# A nanobody against a phage transglycosylase

The target is a phage transglycosylase from Clostridium perfringens.

Target sequence: MKVNCDECKKDFEMEVKVEKINTDVERTYFICPNCSKEYTSVLTNERIRNEQTLMRKYVKEFENTDSIGRKLLLSKKIKNLSEKIAKDIAWLKEKNNY

Starting nanobody, numbered sequentially rather than by an antibody scheme: EVQLVESGGGLVQPGGSLTLSCAASGSDVNFFYDAWYRQAPGKKRELVAGIIGFIVEIYMDSVKGRFTISRDNAKNSVYLQMNSLRAEDTAVYYCTALQLLFDTPIFLYYWGQGTLVTVSS

All structures here are computed models, and the binding outcomes are predictions drawn from them, not measurements.

## The CDR3 and CDR2 loops

The first mutant carries Y109L in CDR3, where the tyrosine rests against target A86. One would expect it to bind more weakly than the starting sequence, which remains the working design. The mutant cannot be placed reliably on the target, so its contacts are unknown. Leucine may be a poor stand-in for a broad ring lying over a small helix residue.

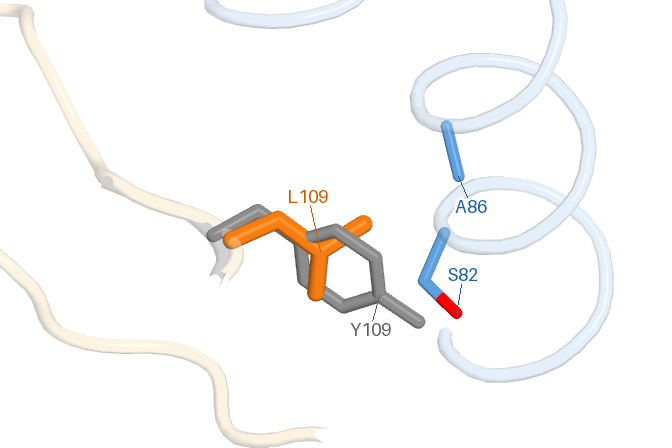
Y109L beside target S82 and A86, with the old side chain gray, the new one orange and target residues blue. Each close-up shows one of several predicted models, with close polar atoms joined by dashes; the text follows the consensus of the predictions, so the two can differ.

L100M replaces a CDR3 leucine that touches target V59. The predicted interaction is essentially undisturbed, and the substitution is not kept. Methionine meets V59 too, which suggests that these similarly sized nonpolar side chains do much the same job.

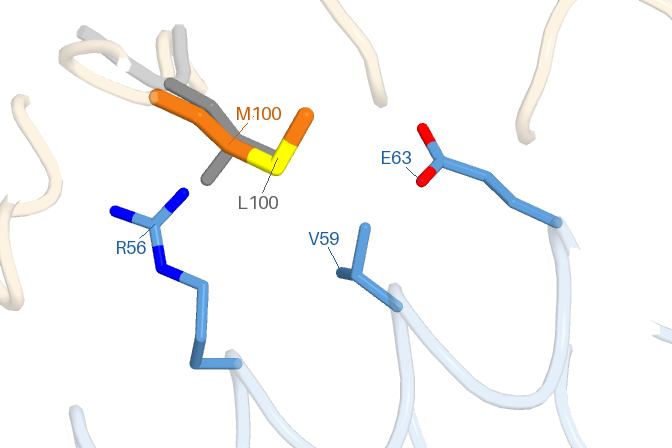
L100M with target R56, V59 and E63.

F54R changes a CDR2 phenylalanine that has no consistent contact with the target. This mutant is predicted to bind more tightly than the working design and takes its place. Arginine finds no steady partner either, although nearby binder I52 gains a contact with target I78. A small adjustment of the loop is possible, but the contacts at position 54 do not explain the gain.

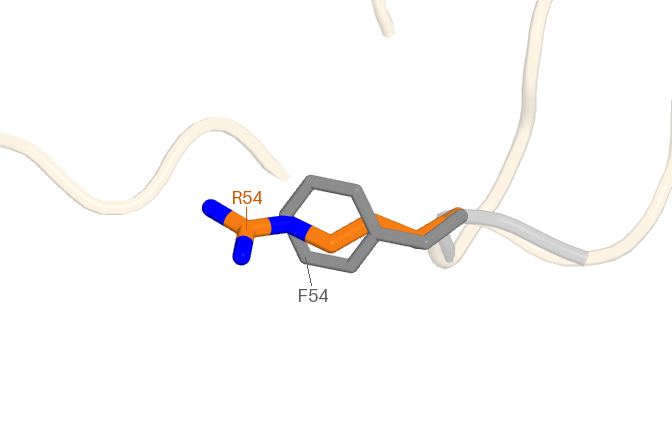
F54R, with no target residue near enough to be drawn.

Y109K puts lysine in place of the CDR3 tyrosine lying on target A86. What follows for predicted binding is severe impairment, so tyrosine stays. Modelling yields no trustworthy arrangement of the complex. A flexible, charged chain probably replaces the ring's packing even less well than leucine does.

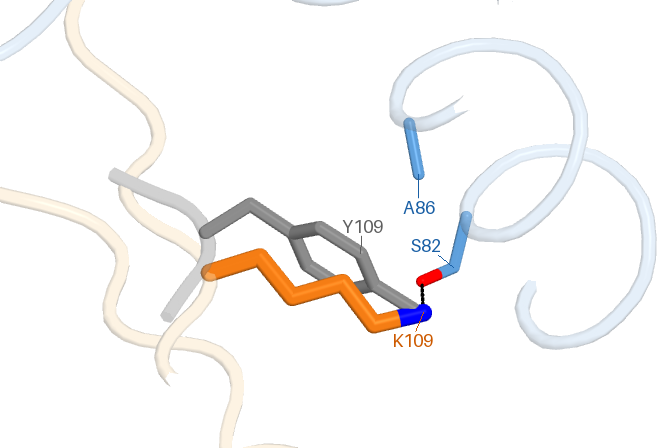
Y109K near target S82 and A86.

In CDR3, I106L alters a residue that touches target T28 and hydrogen bonds through its backbone to target R56. The mutant would be expected to bind about as tightly as the working design, which keeps isoleucine. Leucine preserves the backbone bond and shifts onto target M14 and V16. Binder L101 also gains target M1, binder F102 meets target V59, and binder Y109 hydrogen bonds to target S82. These added contacts apparently amount to a rearrangement without net benefit.

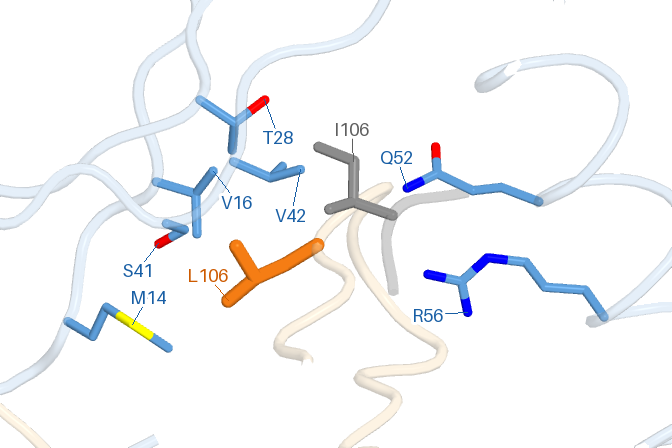
I106L among target M14, V16, T28, R56 and neighbouring residues.

F102L swaps a CDR3 phenylalanine that only grazes target R56. With this substitution the modelled interaction is reinforced, and it joins F54R in the working design. Leucine holds no persistent target contact, while binder V2 now reaches target M1. Shedding a large, little-used ring may help the loop settle, though the contacts give no direct explanation.

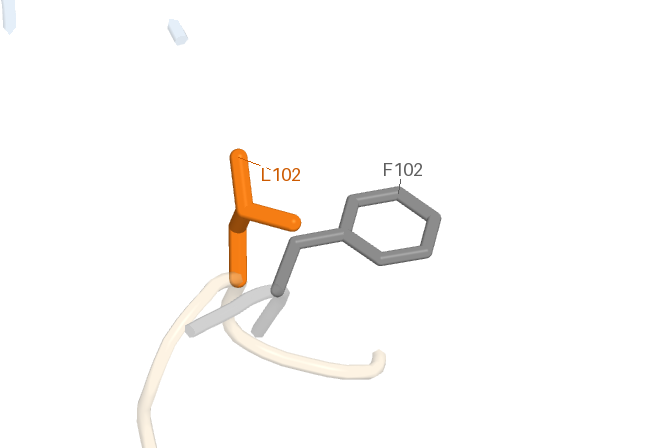
F102L, with no target residue within drawing range.

I52F introduces a ring where the CDR2 isoleucine sits against target F62, S75 and I78. The prediction is that this mutant binds far less tightly than the working design, and it is set aside. Phenylalanine keeps those partners and adds target K79, but its neighbours rearrange. Binder I58 moves from target K79 to S75 and K76, and binder V56 gains target L72. Binder Y33 loses target S82, and binder V2 loses target M1. The ring is probably too bulky to fit without disturbing the surrounding packing.

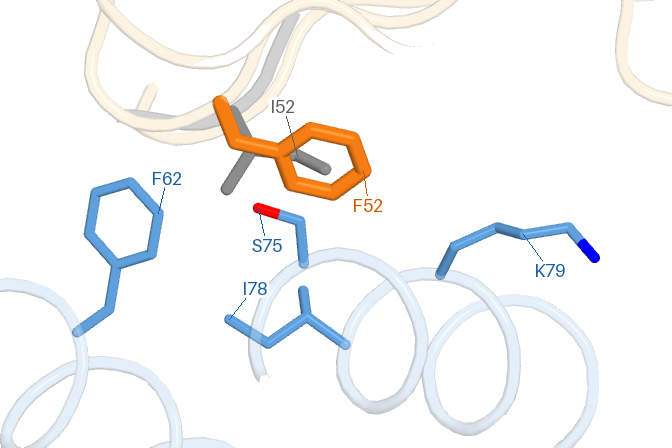
I52F against target F62, S75, I78 and K79.

## CDR3 around target R56

F107Y adds a hydroxyl to a CDR3 residue whose ring lies against target M55 and R56 and whose backbone hydrogen bonds to target Q52. The computed result is a large impairment, and phenylalanine is retained. Tyrosine instead touches target Q52 and I85, without the backbone bond. Target R56 also loses its packing with binder L100 and its bond to the backbone of binder L101. The hydroxyl seems hard to accommodate where the plain ring sits.

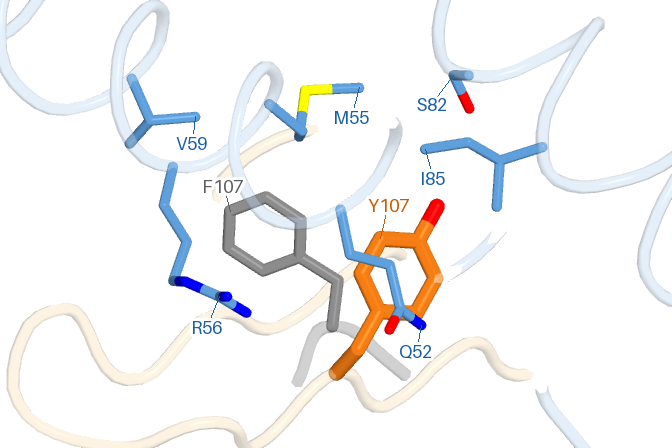
F107Y with target Q52, M55, R56, V59, S82 and I85.

L100D places an acidic side chain where the leucine now contacts target R56 and V59. One would expect tighter binding from this mutant, and it becomes the working design. Aspartate forms a salt bridge with R56, and binder L101 picks up target M14. At the binder's N terminus, E1 loses target N4 and Y39, and V2 loses target M1. The charge pairing, which neither leucine nor methionine can offer, likely outweighs those losses.

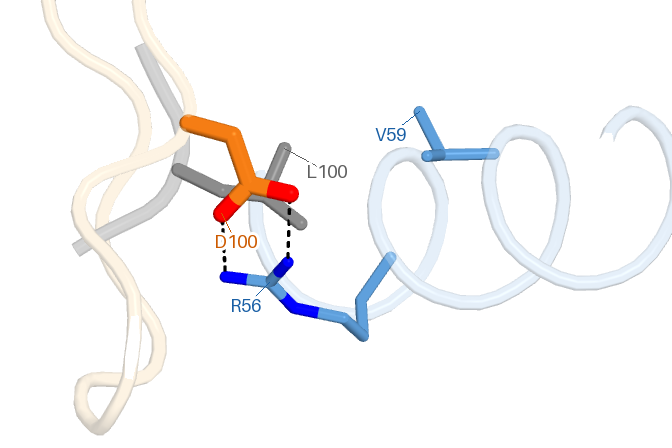
L100D beside target R56 and V59.

F107Y is now made with D100 in place, where the phenylalanine contacts target Q52, M55, R56 and V59 and has its backbone bond to Q52. The predicted interaction is badly undermined, and the working design is unchanged. Tyrosine keeps the backbone bond and most of the packing, and even hydrogen bonds to R56, but packing on Q52 goes, as does binder S27's contact with target V3. The new bond may not repay the cost of fitting a polar group into this snug site.

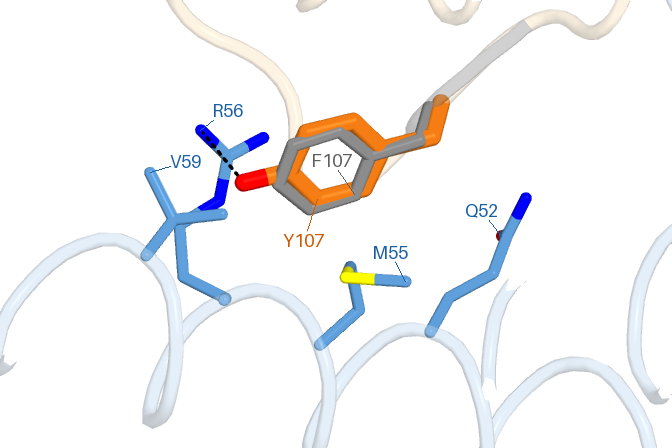
F107Y among target Q52, M55, R56 and V59.

## The CDR1 loop

Y33F removes the hydroxyl from a CDR1 tyrosine that leans on target K79 and S82. This mutant is predicted to bind about as tightly as the working design and is not carried forward. Phenylalanine keeps both partners, though binder S27 loses target V3. The ring, more than the hydroxyl, appears to supply the contact here.

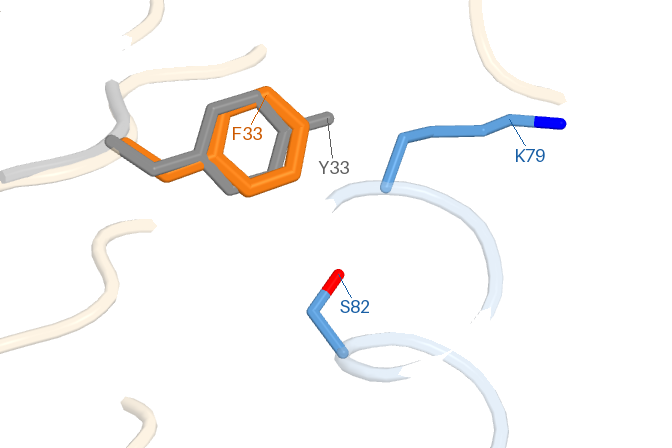
Y33F against target K79 and S82.

V29S exchanges a CDR1 valine touching target M1 for a small polar residue. There is no net effect on computed binding, and valine stays. Serine only brushes M1, and binder F107 gives up its packing against target Q52. The valine's contact therefore seems to contribute little.

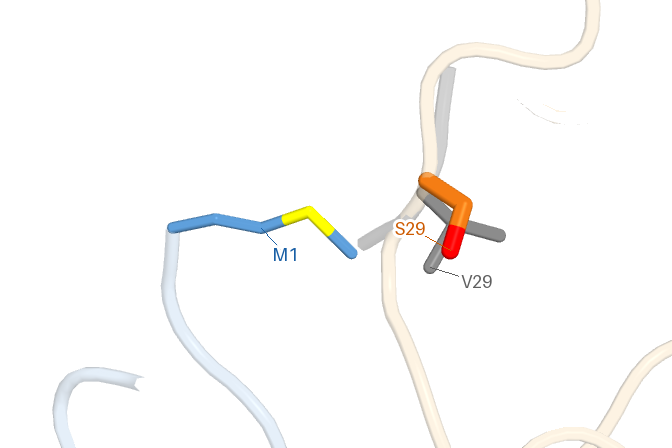
V29S next to target M1.

S27W enlarges a CDR1 serine that touches target V3 and hydrogen bonds to the backbone of target N4. The mutant is expected to bind more tightly, so the working design adds S27W to F54R, L100D and F102L. Tryptophan also bonds to the N4 backbone and spreads over target M1, V3, F30 and Y39, while binder L101 loses target M14. The indole probably helps by covering a nonpolar, partly aromatic patch that serine is too small to span.

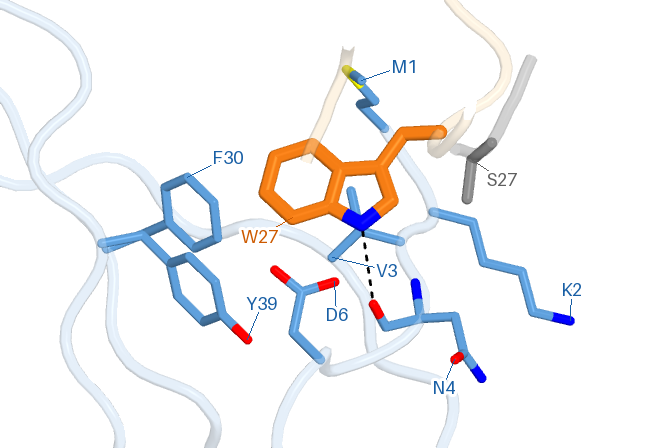
S27W with target M1, V3, N4, F30, Y39 and nearby residues.

## Along the target's helices

G53Y gives a large side chain to a CDR2 glycine that scarcely reaches target F62. The substitution greatly undermines the modelled interaction and is dropped. Tyrosine contacts target M55 and V59, but with the nanobody docked differently. The earlier arrangement may have no room for the ring, or may depend on glycine's backbone freedom.

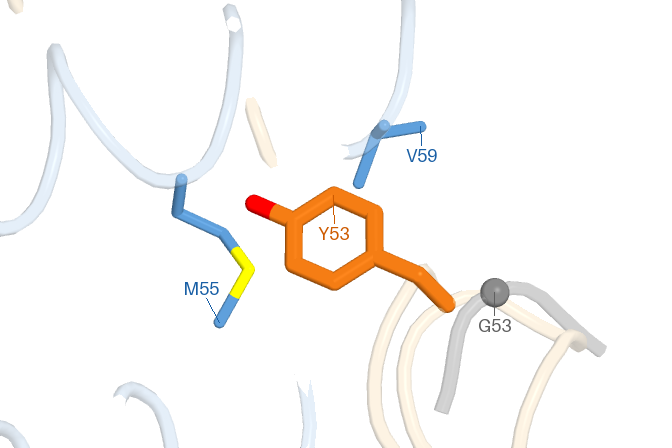
G53Y with target M55 and V59, the old binder superimposed on the new pose.

I52R brings a positive charge to the CDR2 position that now sits against target F62 and S75. This mutant is predicted to bind far less tightly than the working design, so isoleucine remains. No dependable placement emerges from which to read contacts. Together with the phenylalanine result, this suggests a site suited to a compact nonpolar residue, and nearby target lysines may further disfavor arginine.

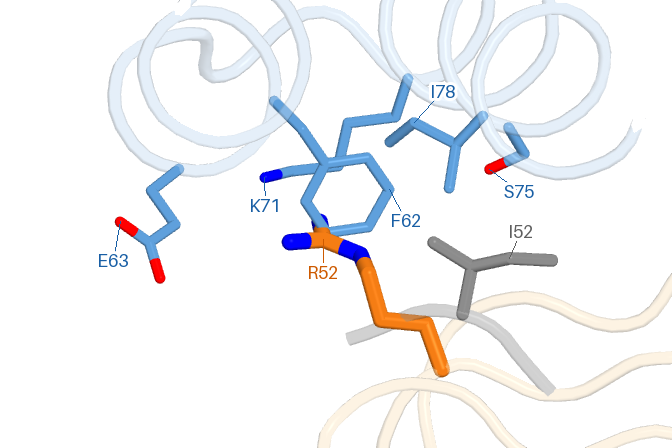
I52R laid onto the earlier design's pose, with target F62, E63, K71, S75 and I78.

F32R replaces the CDR1 ring nestled among target V59, F62, E63 and I78. The consequence for predicted binding is a heavy impairment, and the mutant is discarded. Its position on the target is too uncertain to interpret. Arginine could in principle pair with E63, but losing an aromatic ring from a mostly hydrophobic patch likely matters more.

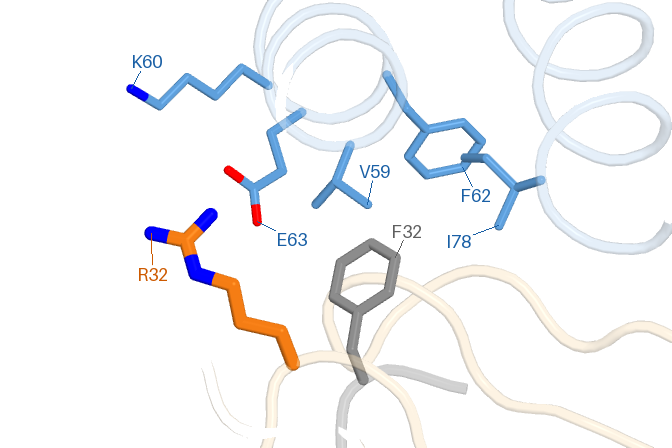
F32R among target V59, K60, F62, E63 and I78.

Y109K is made on the present working design, whose CDR3 tyrosine still covers target A86. One would expect much weaker binding, and the substitution is not adopted. Lysine hydrogen bonds to target S82 but leaves A86. Binder F32, L98 and F107 lose packing with target E63, M55 and Q52 respectively, while binder V56 and L101 gain target S75 and M14. A polar bond seems a poor exchange for the ring's flat surface.

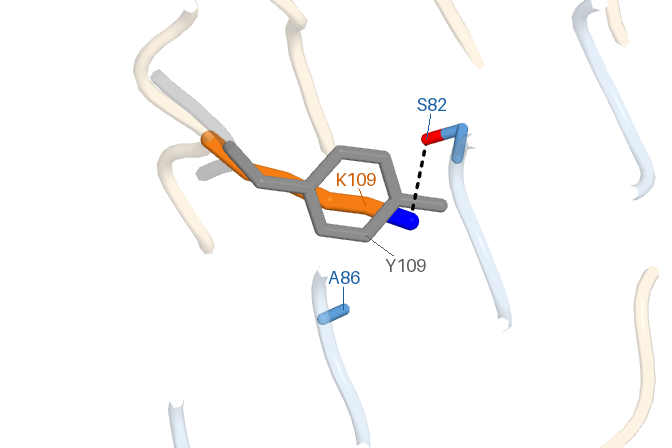
Y109K beside target S82 and A86.

V56T puts a hydroxyl in place of a methyl on a CDR2 valine that touches target F62, K71 and L72. The computed interaction is largely undisturbed, and the working design keeps valine. Threonine holds F62 and L72 but not K71, so its similar branched shape apparently preserves enough of the fit.

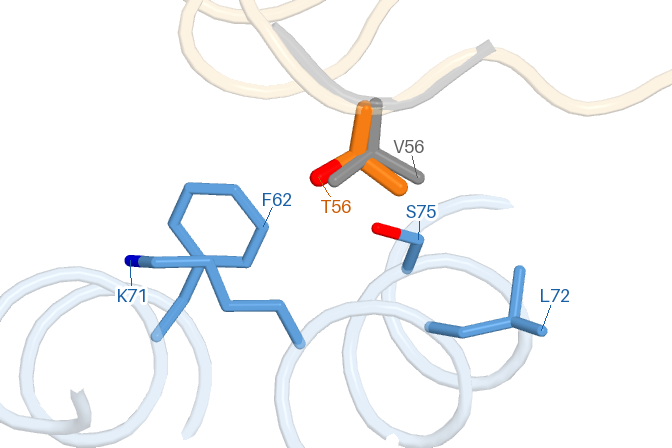
V56T with target F62, K71, L72 and S75.

## The whole interface

The best design overall is F54R/F102L/L100D/S27W. It is predicted to bind far more tightly than the starting nanobody, and its interface is modelled with confidence.

Final sequence: EVQLVESGGGLVQPGGSLTLSCAASGWDVNFFYDAWYRQAPGKKRELVAGIIGRIVEIYMDSVKGRFTISRDNAKNSVYLQMNSLRAEDTAVYYCTALQDLLDTPIFLYYWGQGTLVTVSS

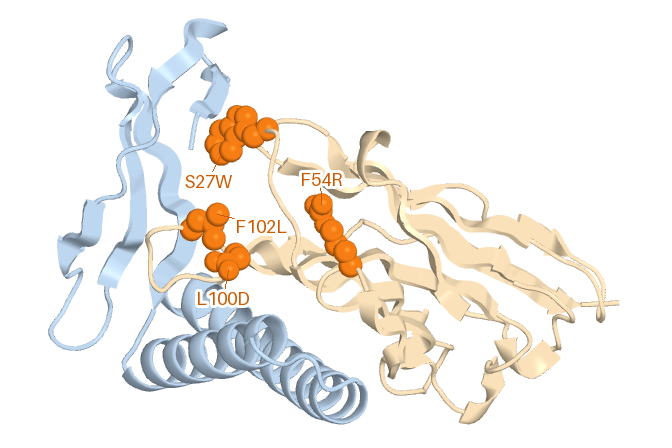
The final complex, with the target pale blue, the binder pale orange and the side chains of W27, R54, D100 and L102 as orange spheres.

The predictions favor a binder that covers the target's helices with closely fitted, mostly nonpolar side chains. That means an aromatic ring at binder position 32 against target V59, F62 and I78, and a compact isoleucine at 52 against target F62 and S75. It also means phenylalanine at 107 against target M55, R56 and V59, and tyrosine at 109 over target A86.

Around that core, they favor aspartate at binder position 100 to pair with target R56, and tryptophan at 27 to cover target M1, V3, F30 and Y39. Arginine at 54 and leucine at 102 are preferred to phenylalanine, for reasons the contacts leave open. Positions 29, 33, 56 and 106 tolerate the modest changes tried.

The models disfavor positive charge at binder positions 32, 52 and 109, added bulk at 52 and 53, a hydroxyl on the ring at 107, and loss of the ring at 109. At 107 and 109, even a new hydrogen bond does not rescue predicted binding.